The target is a polyketide cyclase from Cyanophyceae.

Target sequence: MTKYNFITTWIIEAPREKVWSAIINYPTWPSWWKYVKSVIPVQESHRFTWTTPLLYQLAFDSQITRIEPPKLMELVAKGDVDGIGLWELESVETGTLVRYTWTVETTKLWMNILALLIRPLMEWNHNVIMQEGGEALARLLDAKLISAQAGNKF

Starting binder: SIIEELVKKLDLDDLKEMAKFVKILAKGNFKNYKIEKSILKYSKLSDDEEAKTKALIGFLKYHYKELKKLLKFLEKLIKKREKEQQ

All structures here are models, and the effects on binding are estimated from them without any experimental test.

## Design 1: Ile3 and Glu17

What does I3L/E17P do to the starting binder, our first template? Ile3 grazes target Ile113, Leu116 and Leu117, while Glu17 forms a salt bridge with target Lys108 and a hydrogen bond to Trp110.

The design is predicted to bind worse. The pose shifts, Leu3 grazes only target Ile113, and Pro17 merely rests against Trp110. The lost polar bonds and proline's strain on a helix are plausible causes, though Leu3 may contribute.

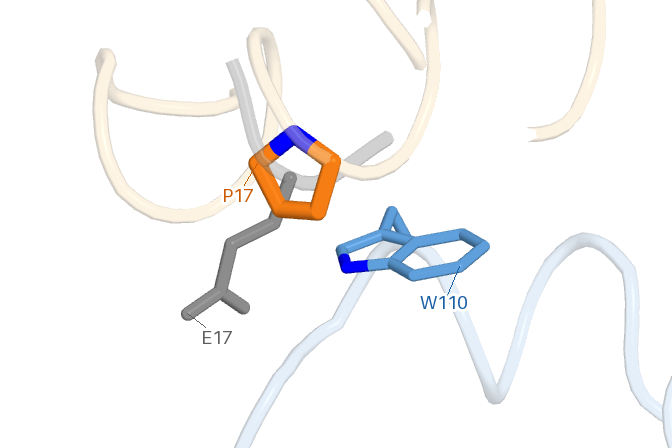
E17P near target Trp110, with the old binder laid onto the new pose, the old side chain gray, the new one orange and the target blue. Here and below, any dashes link polar atoms that lie close in one sampled model; a bond that most other predictions lack is treated as absent in the text.

## Design 2: Phe59 and Leu60

How does F59Y/L60F fare? In the binder's third helix, Phe59 brushes target Leu117 and Leu60 lies against Leu121.

Predicted binding is better, and this becomes the template. Tyr59 meets target Pro120, while Phe60 keeps Leu121 and adds Trp124. Broader coverage of this nonpolar patch may help, but neither edit can be credited alone.

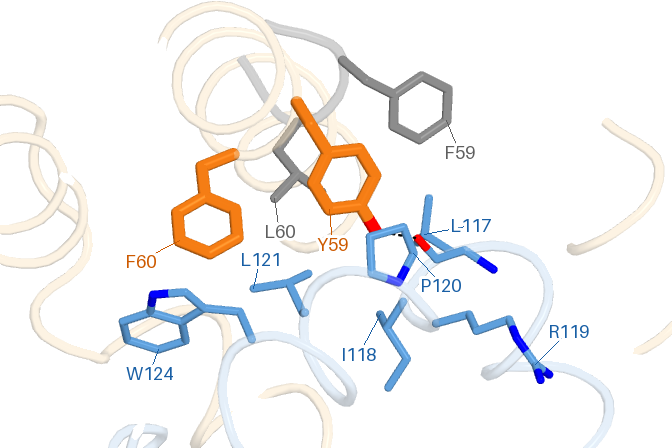
F59Y/L60F with target Leu117, Pro120, Leu121 and Trp124.

## Design 3: Gly28

What follows from G28W, in the second helix? Gly28 has only a faint contact with target Leu55.

This design is predicted to bind worse. Trp28 hydrogen-bonds to the backbone of target Pro53 and touches Leu54, Leu55 and Trp124, but binder Ile24 and Leu25 leave target Tyr56. The large ring may gain its contacts at its neighbors' expense.

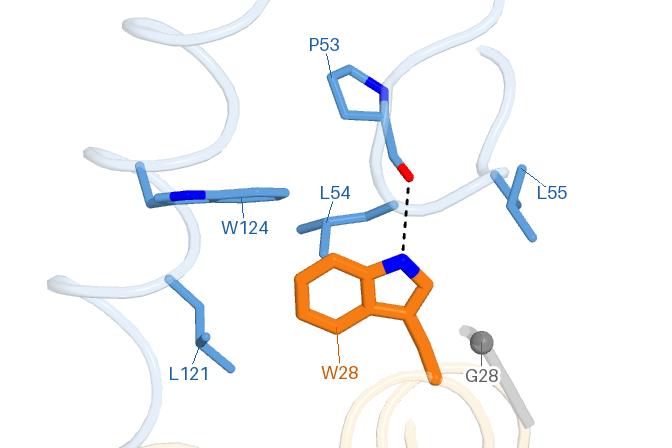
G28W with target Pro53, Leu54, Leu55 and Trp124.

## Design 4: Glu17 and Val22

What about E17R/V22L? Glu17 bonds with target Lys108 and Trp110, and Val22 sits against Leu114.

The model predicts worse binding. Leu22 still meets target Leu114, but Arg17 loses both polar bonds and only leans on Trp110. Placing a positive charge near the target's lysine is the likelier problem, although the edits come together.

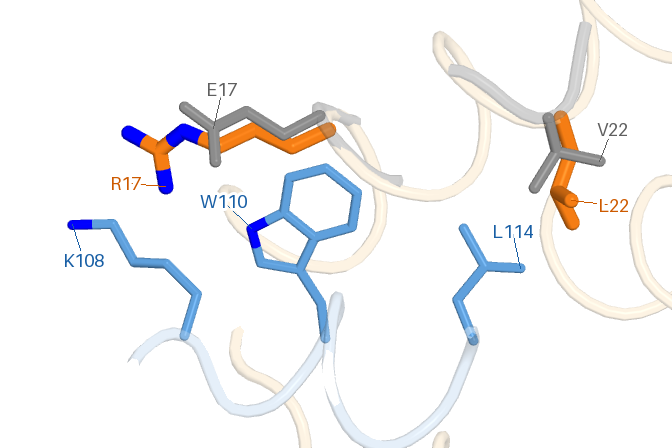
E17R/V22L with target Lys108, Trp110 and Leu114.

## Design 5: Met18

What is the effect of M18W? Met18, in the second helix, nestles against target Trp110 and Leu114.

The result is predicted to bind far worse, and no reliable complex emerges. A rigid double ring may not fit where flexible methionine does.

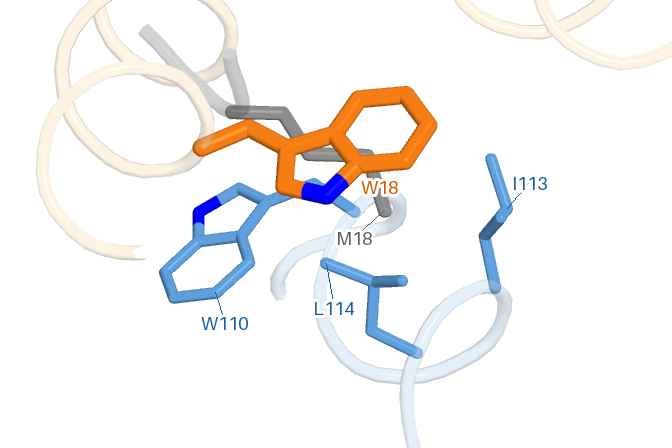
M18W with target Trp110, Ile113 and Leu114.

## Design 6: Ile24

How does I24Y change things? Ile24, further along the same helix, contacts target Leu55 and Tyr56.

Binding is predicted to be worse. Tyr24 gives up both partners and only skims target Leu54, suggesting that compact isoleucine suits this surface better than a long ring.

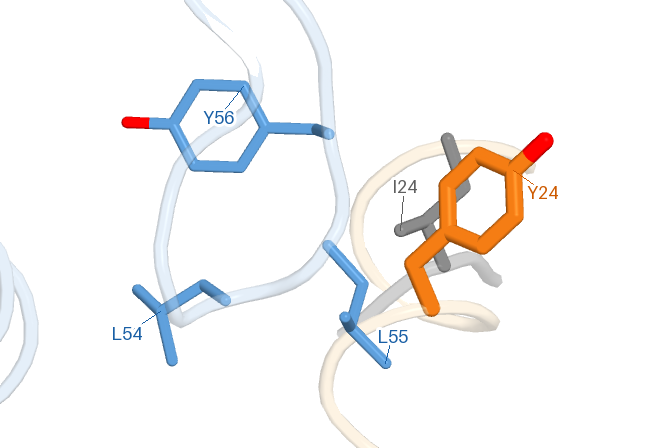
I24Y with target Leu54, Leu55 and Tyr56.

## Design 7: Ile3 and Leu67

Where does I3M/L67I lead? In the template, Ile3 touches target Leu116, and Leu67, in the third helix, touches Leu117 and Ile118.

The pair is predicted to bind worse. Met3 moves to target Ile113, while Ile67 hardly reaches Leu117 and loses Ile118. Isoleucine branches closer to the backbone and may fall short here, though either edit could be responsible.

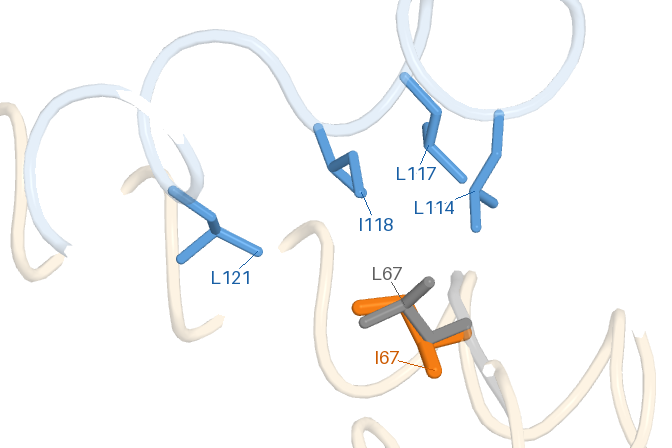
L67I with target Leu114, Leu117, Ile118 and Leu121.

## Design 8: Met18

What does M18V do to the spot where Met18 meets target Trp110 and Leu114?

Predicted binding is far worse, with no dependable pose. Valine is short and branched, so together with the tryptophan result this suggests that being nonpolar is not enough: length and shape probably matter.

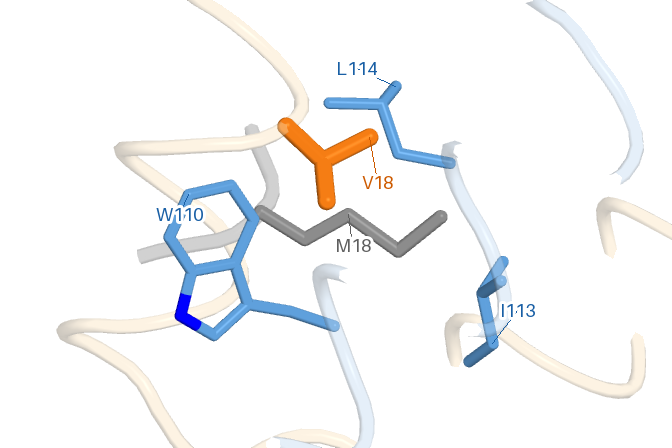
M18V with target Trp110, Ile113 and Leu114.

## Design 9: Val7

What comes of V7A, in the first helix? Val7 makes only glancing contact with target Ile113.

This design is predicted to bind better and becomes the template. Ala7 still just grazes target Ile113. Elsewhere, binder Leu25 gains target Met122, Lys31 gains Leu55, and Asn32 hydrogen-bonds to Pro53's backbone, while Tyr42 loses Val128 and Gln131. Alanine favors helices and may let the binder settle differently, but its own contact does not explain the gain.

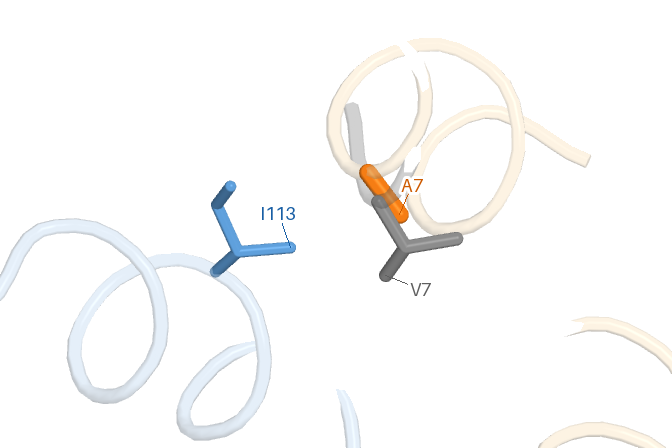
V7A beside target Ile113.

## Design 10: Leu10 and Phe60

How does the template respond to L10F/F60Y? Leu10, in a loop, contacts target Leu109, Trp110 and Ile113, and Phe60 rests on Trp124.

The prediction is far worse binding. The pose shifts, with Phe10 keeping the same partners and Tyr60 trading target Trp124 for Leu121. Extra bulk at position 10 or a hydroxyl on the nonpolar patch could each be the cause.

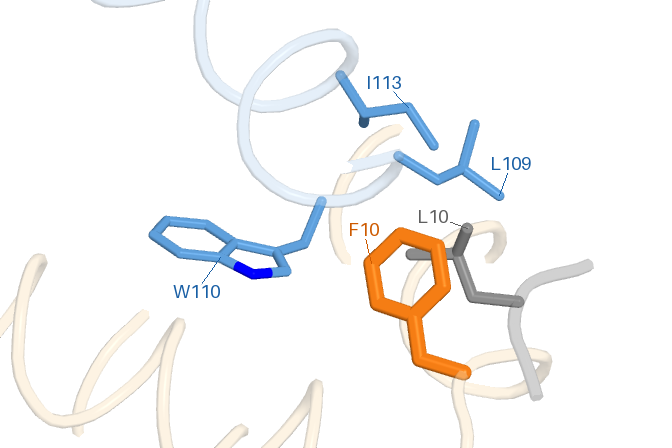
L10F with target Leu109, Trp110 and Ile113.

## Design 11: Leu25 and Lys31

What happens with L25Y/K31Y? In the second helix, Leu25 touches target Tyr56, Ile118 and Met122, and Lys31 lies along Leu55.

This design is predicted to bind far worse. Yet Tyr25 contacts target Leu54, Tyr56, Ile118 and Leu121 and hydrogen-bonds to Tyr56, while Tyr31 keeps Leu55. These contacts do not account for the drop, though crowding or burial of a hydroxyl might.

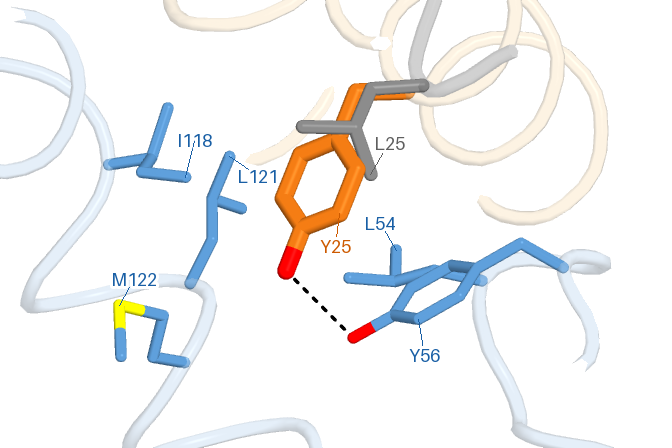
L25Y with target Leu54, Tyr56, Ile118, Leu121 and Met122.

## Design 12: Met18

What does M18N bring, with asparagine in place of the methionine that touches target Trp110 and Leu114?

Binding is predicted to be far worse, and the model finds no trustworthy pose. A short, polar amide probably cannot reproduce methionine's long, flexible, nonpolar fit, just as valine and tryptophan seem unable to.

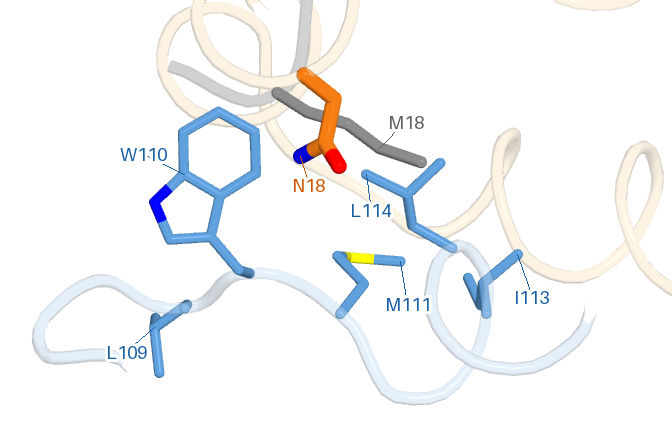
M18N with target Trp110, Ile113 and Leu114.

## Design 13: Tyr59

What if Y59F restores the original residue? Tyr59 now hydrogen-bonds to the backbone of target Pro120 and Leu121, and lies against Leu121 and Trp124.

The design is predicted to bind better and takes over as the template. Phe59 loses the hydrogen bonds but fits against target Pro120, Leu121 and Trp124. Those bonds may not repay the cost of taking a hydroxyl out of water. This also hints that L60F drove the gain in design 2.

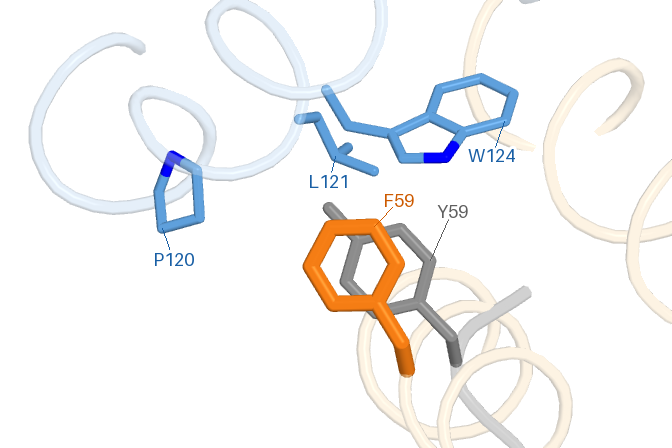
Y59F with target Pro120, Leu121 and Trp124.

## Design 14: Leu67

How does L67F turn out? In the current template, Leu67 contacts target Leu117.

It is predicted to bind worse. Phe67 adds target Ile118 and Leu121, but binder Leu25 loses those same residues. The ring appears to displace a neighbor instead of covering fresh surface.

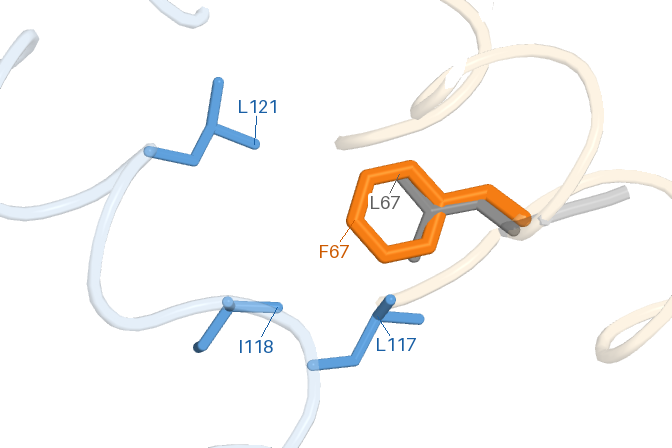
L67F with target Leu117, Ile118 and Leu121.

## Design 15: Leu56

What does L56K change? Binder Leu56, in the third helix, leans on target Trp124.

Predicted binding is about the same, so the template stays. Lys56 makes no lasting contact with the target. Leucine's contribution may be small because binder Phe59 and Phe60 also cover target Trp124.

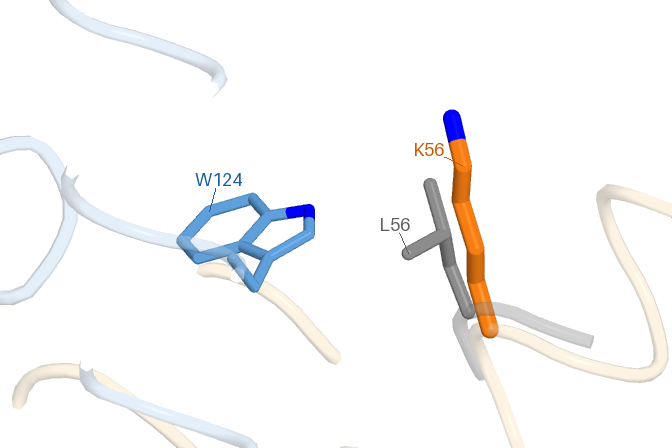
L56K near target Trp124.

## Design 16: Asp14

What results from D14V? Asp14, early in the second helix, sits against target Trp110.

The design is predicted to bind far worse, and no credible pose is found. Aspartate may stabilize the start of its helix or complement nearby target Lys108, neither of which valine can do, but the contacts leave the cause open.

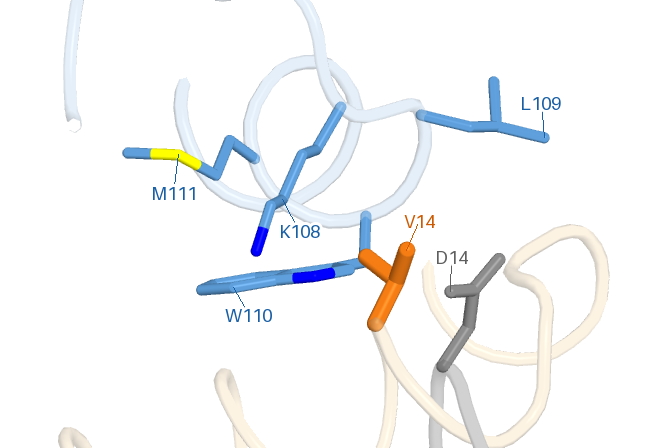
D14V laid onto the template's pose, with target Lys108, Leu109, Trp110 and Met111.

## What this target wants

The best is design 13, which differs from the start by V7A/L60F and is predicted to bind far better, with a confidently modeled interface.

Final binder: SIIEELAKKLDLDDLKEMAKFVKILAKGNFKNYKIEKSILKYSKLSDDEEAKTKALIGFFKYHYKELKKLLKFLEKLIKKREKEQQ

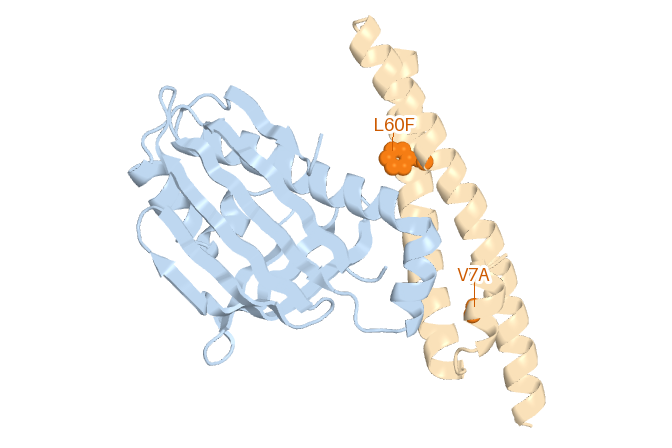
The final complex, with the target pale blue, the binder pale orange and side chains that differ from the start as orange spheres.

The predictions favor closely fitted nonpolar side chains along the target's helical surface from Leu109 to Trp124. Around target Trp110 and Leu114, binder Leu10, Met18, Phe21 and Val22 supply the packing, and Met18 tolerates none of the replacements tried. Acidic residues are favored alongside them: Asp14, and probably Glu17 for its bonds to target Lys108 and Trp110.

Around target Pro120, Leu121 and Trp124, the models prefer phenylalanine at binder positions 59 and 60, while position 56 accepts lysine. Medium-sized aliphatic residues suit binder positions 24 and 25, facing target Tyr56, and position 67, facing Leu117. Small alanine is favored at position 7.

The predictions argue against large rings at binder positions 18, 24, 28 and 67 and a hydroxyl at 59. From paired edits, they also caution against proline or arginine at 17 and added bulk at 10 and 25. Extra contacts are not favored when they displace a neighbor's.